# A nanobody against the helical face of a DUF4286 protein

The surface we're looking at is a helical stretch, part hydrophobic and part polar, with a strand alongside offering backbone hydrogen bonds. It belongs to a DUF4286 domain-containing protein from unclassified Ignavibacteriales, and our sequence may represent just one domain.

Here is the target: MIYYKVNISLNKNIENKWLDWMNKIHVPEVLNTGYFLGHKILKNIQPENDQDKVEYTIMYECESINKYLEYSVKAAPELQKKHTELFKGTFTANREILEAI

And the starting nanobody: EVQLVESGGGLVQPGGSLRLSCAASGRISFIIDEGWYRQAPGKGRELVAGIITGVGITGYADSVKGRFTISRDNAKNTLYLQMNSLRPEDTAVYYCAFGTLDDDGDYGEGFAYWGQGTLVTVSS

This is the structural model for those sequences.
């Protein structure tokens, strides 16, 4: 099992707009690529964040390295560009690939 | 501007071998993964073989395991695909692709570079 982990730090003032768009538009688009089995959106509770920021982790379950590799070059750039265009200046993000041992 | 150029395609008999090469015409920074993809007529591009950069974890399509080998020559900045025991169903246009990260922002945005493709035909 591969986990595709997206770490996002948001300005607090766009949190509700971001969550709504993530749940209604972005996550469904990511899942509809067929590369992931499921997802979870996790809000960071500890350690404490900067007072003006909230932090989230989106975990996507991926059955294999092969599915991740295809996602990375075939779908990720367009989907990530859509996110950036909508929320530019209000977030930072990084991504990690984890293998279940 | 960066271009990926594949070479080594051609016509080969079943059971034959080919070695594909992929070279970049310029510098690509922050490569996170690299691989070979193929597209048969009427189908989408599918992964043949790939590497996660750094750790060297590889993935192969089930249909090519034990027959194909992906490798990288860092000195030549060239990605290879050794294709052995070729079959008619391996006939496709083969593309190399590199996944990268944007180094100009905090967004962690991914980009993909694709080559022009090289035709592999496996036929008597």
């Amino acid at each position: 099992m591969i986990y595709y982990k997206v770490n996002i730090s948001l300005n607090k003032n766009i949190e509700n707009k971001w969550l709504d768009w993530m749940n209604k538009i972005h996550v469904p688009e990511v899942l509809n690529t067929g590369y992931f089995l499921g997802h979870k959106i996790l809000k960071n509770i500890q350690p404490e964040n900067d007072q003006d920021k909230v932090e989230y982790t989106i975990m996507y379950e991926c059955e294999s390295i092969n599915k991740y590799l295809e996602y990375s070059v075939k779908a990720a750039p367009e989907l990530q560009k859509k996110h950036t265009e909508l929320f530019k200046g209000t977030f930072t993000a990084n991504r990690e690939i984890l293998e279940a041992i | 501007e960066v271009q990926l150029v594949e070479s080594g395609g051609g016509l080969v008999q079943p059971g034959g071998s080919l070695r594909l090469s992929c070279a970049a015409s310029g510098r690509i920074s922050f490569i996170i993964d690299e691989g070979w993809y193929r597209q048969a007529p009427g189908k989408g591009r599918e992964l043949v073989a790939g590497i996660i950069t750094g750790v060297g974890i590889t993935g192969y399509a089930d249909s090519v395991k034990g027959r194909f080998t992906i490798s990288r020559d860092n000195a030549k900045n060239t990605l290879y695909l050794q294709m052995n025991s070729l079959r008619p169903e391996d006939t496709a246009v083969y593309y190399c692709a590199f996944g990268t990260l944007d180094d100009d922002g905090d967004y962690g945005e991914g980009f993909a570079y694709w080559g022009q493709g090289t035709l592999v035909t496996v036929s008597s």

Numbering runs sequentially along each chain, not by an antibody scheme. Nothing here has been made or tested; structures and binding outcomes alike are computed. Each design is built on and compared with the best so far, which I'll call the baseline.

## CDR3 and the neighboring loops

We begin with binder glycine 59 to alanine and tyrosine 107 to phenylalanine. Gly59, in CDR2, grazes target Ile65 and Asn66. Tyr107, in CDR3, rests against target Thr84, Lys88 and Phe91 and hydrogen-bonds to the Gly89 backbone and, through its own backbone, to Arg95. With this pair, predicted binding comes out weaker than the baseline's. The alanine packs against its neighbors, but the phenylalanine keeps only the Arg95 bond. Either substitution could be responsible.

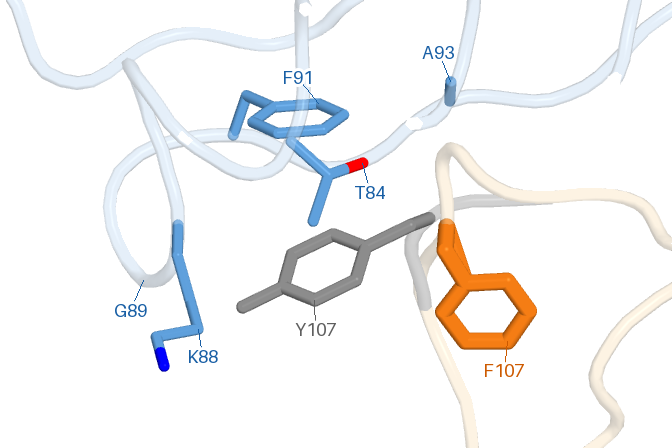
Tyrosine 107 to phenylalanine near target Thr84, Lys88 and Phe91, with the old side chain gray, the new orange and target residues blue. These views use one predicted model apiece and draw its polar contacts as dashes; the text goes by what most predictions agree on, which may be fewer bonds.

Next come glycine 50 to proline, in CDR2 just brushing target Leu69, and tyrosine 107 to threonine. If these are introduced, the predicted verdict is severe impairment. No reliable binding arrangement emerges. Proline may strain the binder's backbone, though the pairing leaves the cause open.

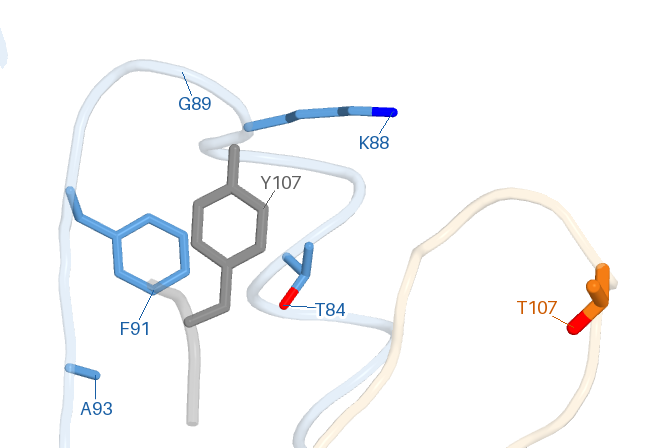
Tyrosine 107 to threonine, overlaid on the earlier pose near target Thr84, Lys88 and Phe91.

Within CDR3, take alanine 97 to leucine and aspartate 106 to histidine. The alanine contacts target Val73; the aspartate pairs backbone to backbone with target Ala93. Basically, these push predicted binding far downward. The model cannot place the binder confidently, perhaps because leucine overfills a space suited to a methyl group.

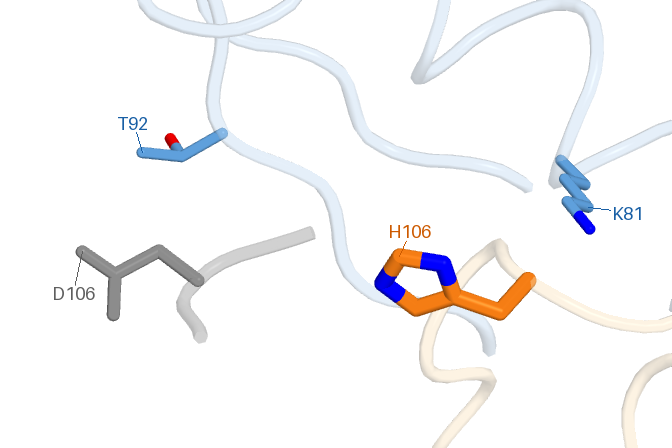
Aspartate 106 to histidine, overlaid on the earlier pose near target Lys81 and Thr92.

## CDR1 and CDR3 across helix and strand

The binder is now altered by aspartate 33 to glutamate and isoleucine 51 to leucine. Asp33, in CDR1, packs against target Leu69 and hydrogen-bonds to Ser72, while Ile51, in CDR2, skims Leu69. The modelled grip loosens drastically, leaving no trustworthy pose. Both substitutions look conservative, so length or branching may matter here.

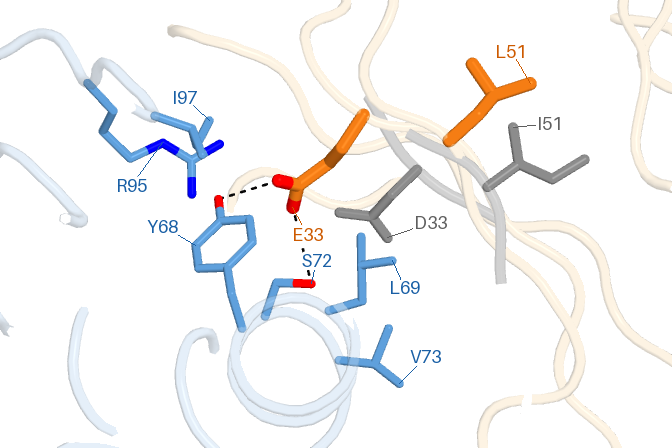
Aspartate 33 to glutamate and isoleucine 51 to leucine, near target Tyr68, Leu69 and Ser72.

What about aspartate 33 to glycine, alone at that same contact? My read is a probable loss in predicted affinity. Glycine only grazes the helix, the hydrogen bond to target Ser72 disappears, and two framework contacts with target Glu70 go too. I infer that a polar side chain here helps seat the binder.

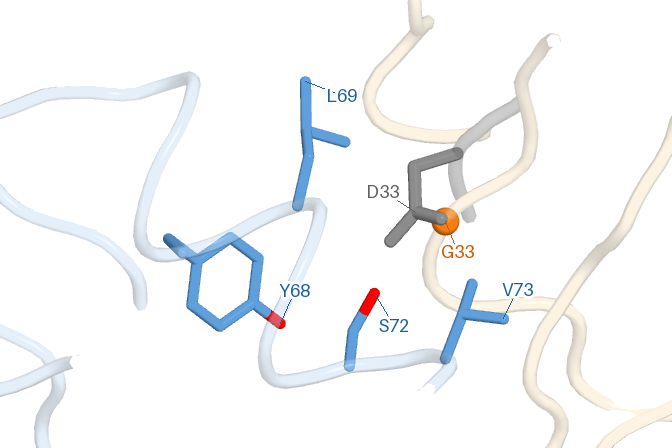
Aspartate 33 to glycine, beside target Leu69, Ser72 and Val73.

In CDR3, we try aspartate 106 to phenylalanine and glycine 108 to lysine, where the binder's backbone bonds to target Ala93 and Arg95, respectively. Versus the baseline, this design is predicted to be much the weaker binder. It finds no convincing pose. Lysine might crowd the strand or repel Arg95, but its effect isn't isolated.

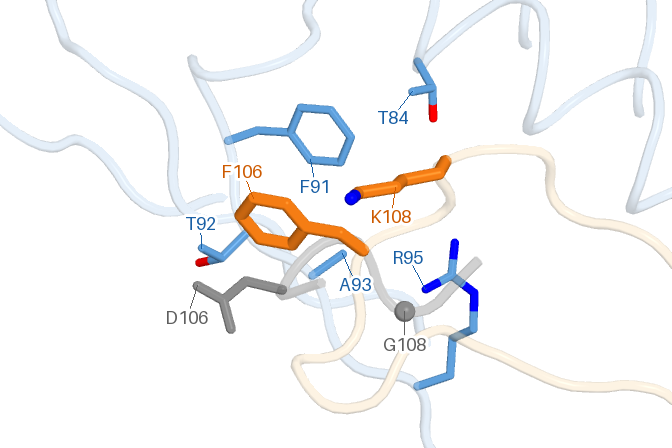
Aspartate 106 to phenylalanine and glycine 108 to lysine, near target Thr92, Ala93 and Arg95.

Now tyrosine 107 to lysine, replacing the ring against target Phe91, comes with glycine 110 to proline, whose original backbone bonds to target Gln80. With these, computed binding comes out about equal to the baseline's. Neither new residue holds a steady contact. Instead, binder Leu101 meets target Arg95 and binder Asp103 pairs with target Ala93, suggesting that the loop compensates by rearranging.

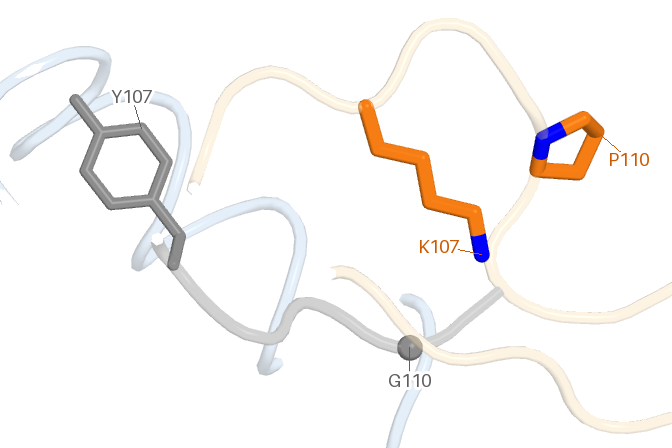
Tyrosine 107 to lysine and glycine 110 to proline, with the old binder overlaid on the new pose and no target residue close enough to draw.

Consider aspartate 33 to phenylalanine, at the bond to target Ser72, with alanine 112 to leucine, in CDR3 against target Val73. If both go in, the model's verdict is impairment. Phenylalanine packs against target Tyr68, Leu69 and Ser72, and leucine still meets Val73, but the binder shifts and loses framework contacts with target Glu70. Extra bulk may be displacing it.

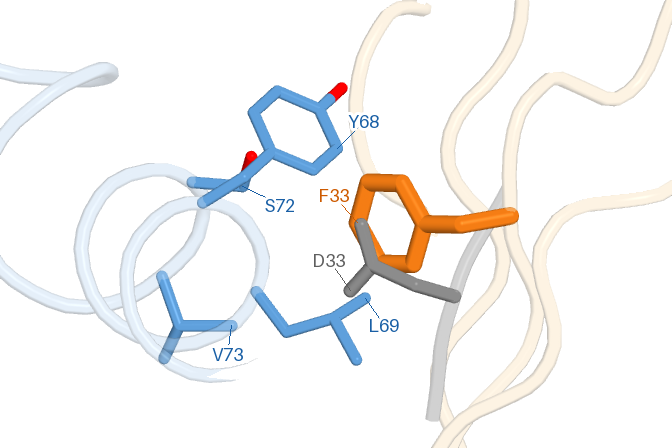
Aspartate 33 to phenylalanine, near target Tyr68, Leu69 and Ser72.

Next door in CDR1 is isoleucine 32 to methionine; the isoleucine lightly touches target Tyr68 and Ser72. Basically, this sends predicted binding downward. Methionine grazes target Tyr68 and Ile97, while packing against target Glu70 and Thr84 is lost elsewhere. The local contacts don't explain that well.

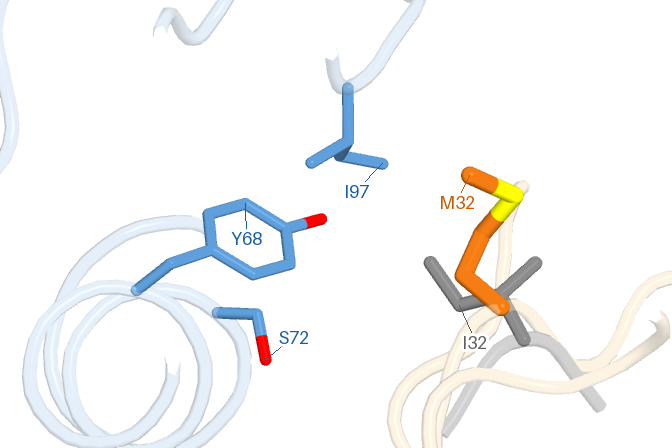
Isoleucine 32 to methionine, near target Tyr68, Ser72 and Ile97.

## Along the helical face

We alter the binder by glycine 110 to serine, where only the backbone bonds to target Gln80. Its predicted grip is thereby tightened. Serine keeps that bond and adds a side-chain hydrogen bond to the same glutamine, a plausible source of the gain. This design becomes the baseline.

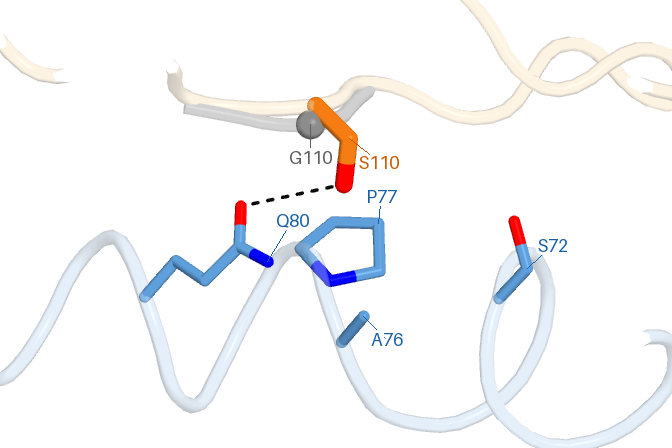
Glycine 110 to serine, beside target Pro77 and Gln80.

Then comes glycine 99 to glutamine, a CDR3 position just within reach of target Val73. Here's my read of the prediction: probably a loss in affinity. Yet glutamine packs against target Ser72 and hydrogen-bonds to both its side chain and backbone. Those bonds may not repay the cost of confining a long polar group beside a hydrophobic patch.

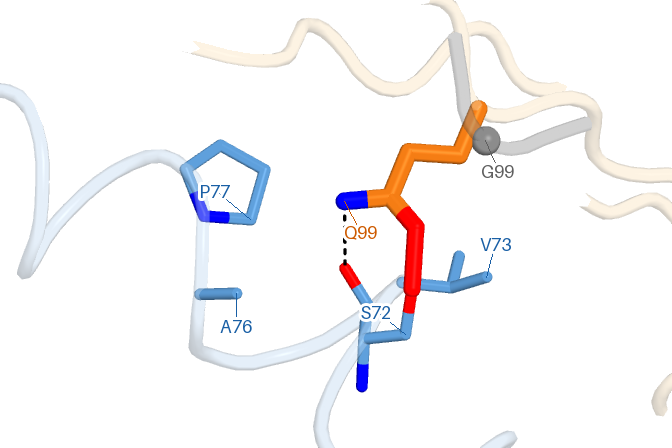
Glycine 99 to glutamine, near target Ser72, Val73 and Pro77.

Our next design combines aspartate 33 to serine, opposite target Leu69 and Ser72, with phenylalanine 111 to leucine, a CDR3 residue brushing target Pro77. Versus the baseline, it is predicted to be an equally good binder. Serine gives up the Leu69 packing but preserves the Ser72 bond, which may be the more useful contact. Leucine remains marginal.

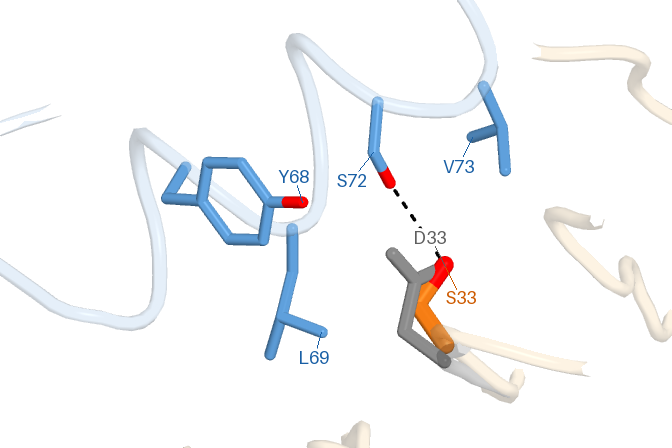
Aspartate 33 to serine, near target Leu69 and Ser72.

Aspartate 33 to asparagine removes the charge at that site while keeping the shape. With it, predicted binding comes out about level with the baseline. Both contacts, to target Leu69 and Ser72, survive, so the charge seems dispensable. We keep the aspartate.

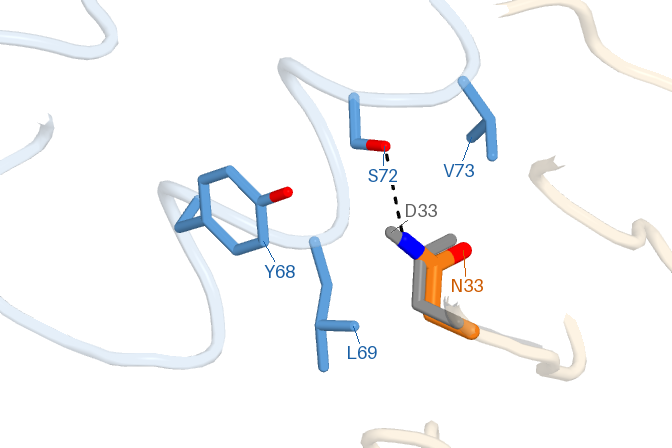
Aspartate 33 to asparagine, near target Leu69 and Ser72.

## CDR3 between strand and helix

Now take aspartate 106 to arginine and glutamate 109 to aspartate. In this baseline, Asp106 packs against target Thr92 and pairs with the Ala93 backbone; Glu109 touches and hydrogen-bonds to target Thr84. If these are introduced, the computed verdict is improvement. Arginine keeps only the backbone pairing, while the shorter acid retains the Thr84 bond and packs against target Gln80. That may be a snugger fit, though the credit can't be divided. Both enter the baseline.

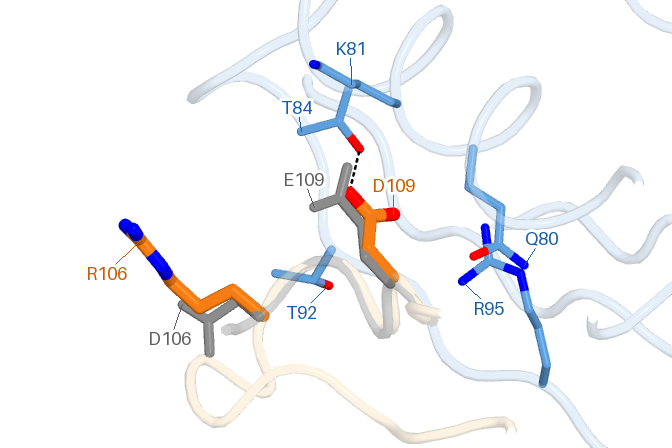
Glutamate 109 to aspartate and aspartate 106 to arginine, near target Gln80, Thr84 and Thr92.

Next are glycine 99 to valine and phenylalanine 111 to threonine, at the faint contacts with target Val73 and Pro77. Basically, the pair pushes predicted binding upward. Valine packs against Val73, threonine skims target Pro77 and Lys81, and binder Asp33 gains a bond to target Tyr68. A compact hydrophobe may suit position 99 better than glutamine does, although threonine could also contribute. We carry both forward.

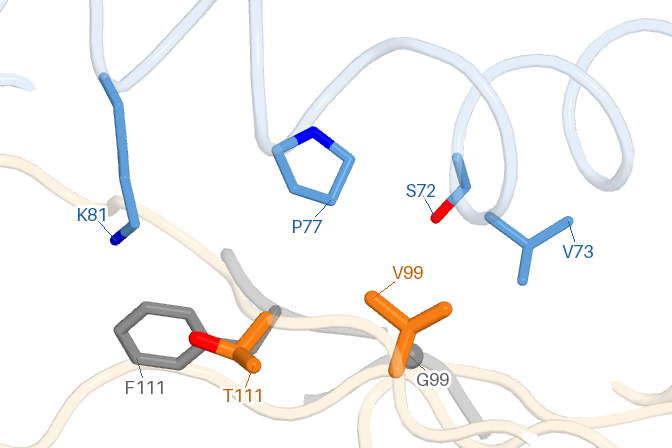
Glycine 99 to valine and phenylalanine 111 to threonine, near target Val73, Pro77 and Lys81.

The binder is then altered by glycine 105 to aspartate, grazing target Ala93, and tyrosine 107 to phenylalanine, against target Thr84, Lys88 and Phe91. Its modelled grip stays about as it was. Aspartate remains peripheral, and this time phenylalanine keeps the packing, losing only the bond to target Gly89. The hydroxyl looks optional in this setting.

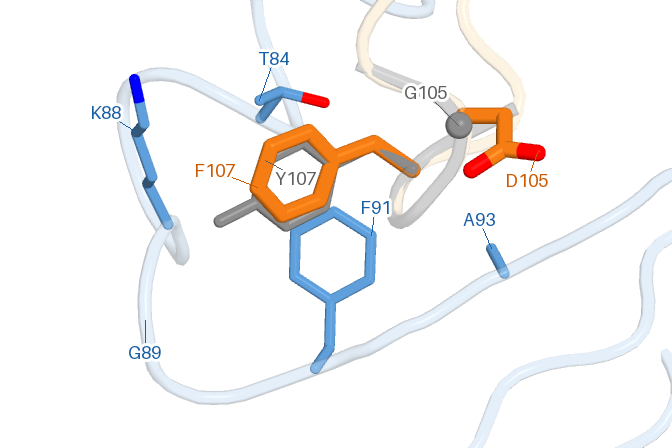
Tyrosine 107 to phenylalanine and glycine 105 to aspartate, near target Lys88, Phe91 and Ala93.

## Around the helical patch

Two side chains shrink with isoleucine 32 to alanine, near target Tyr68 and Ser72, and alanine 112 to glycine, against target Val73. My read is probably a drop in predicted affinity. The new alanine has no steady contact, and glycine merely grazes target Pro77. Losing the methyl group against Val73 is one plausible cause.

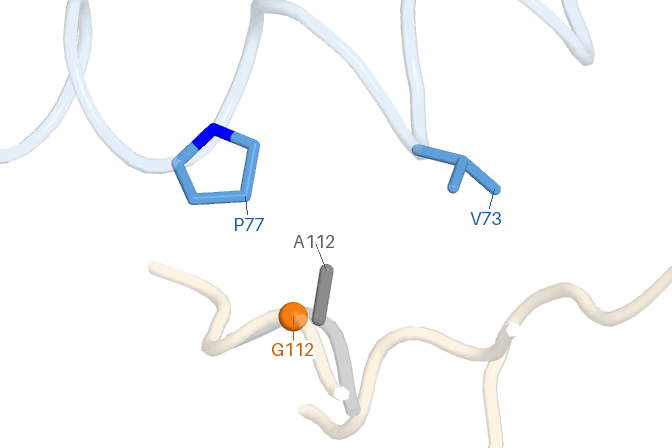
Alanine 112 to glycine, near target Val73 and Pro77.

In CDR2, threonine 58 to lysine replaces a residue that just reaches target Ile65. Versus the baseline, the model makes this about an equally good binder. Lysine makes no lasting contact and presumably faces solvent, so the baseline stands.

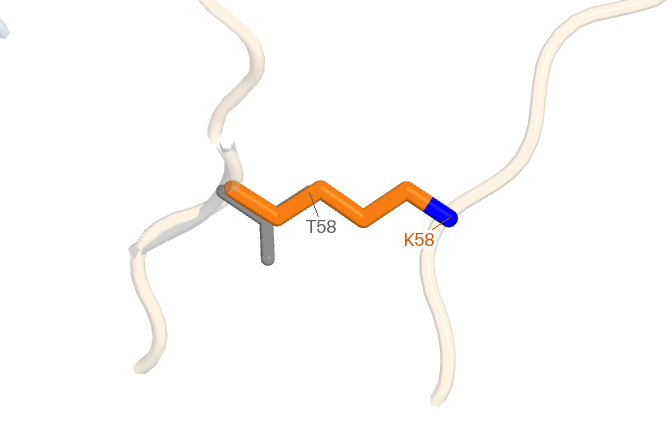
Threonine 58 to lysine, with no target residue close enough to draw.

## What this target wants

The best design carries Val99, Arg106, Asp109, Ser110 and Thr111. It is predicted to bind far better than the start, with a confidently modelled interface that includes a salt bridge from binder Asp102 to target Lys81.

Its sequence is: EVQLVESGGGLVQPGGSLRLSCAASGRISFIIDEGWYRQAPGKGRELVAGIITGVGITGYADSVKGRFTISRDNAKNTLYLQMNSLRPEDTAVYYCAFVTLDDDGRYGDSTAYWGQGTLVTVSS

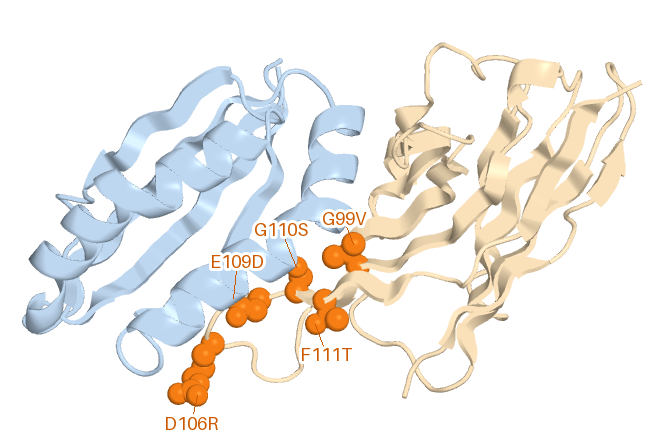
The final complex, with the target pale blue, the binder pale orange and the changed side chains as orange spheres.

The predictions favor close hydrophobic cover for target Val73, supplied by binder Val99, Ala112, Tyr37 and Trp114. Binder Leu47, Ile52 and Ile57, never varied here, cover the helix from target Ile65 to Glu70.

Opposite target Ser72, they favor a short hydrogen-bonding side chain at binder position 33: aspartate, asparagine or serine. Toward target Gln80 and Thr84, they favor small polar residues, most clearly binder Ser110, with Asp109 supported alongside Arg106. Binder positions 106 to 108 hold the strand through backbone bonds, and an aromatic ring at 107 fits against target Phe91, though the loop can manage without it.

They argue against glycine at binder position 33, methionine at 32 and glutamine at 99. More tentatively, since those substitutions come in pairs, avoid extra bulk at 33, 97 and 108, proline at 50, and resizing Ala112. Around the helix, the predictions favor side chains that fit without displacing their neighbors.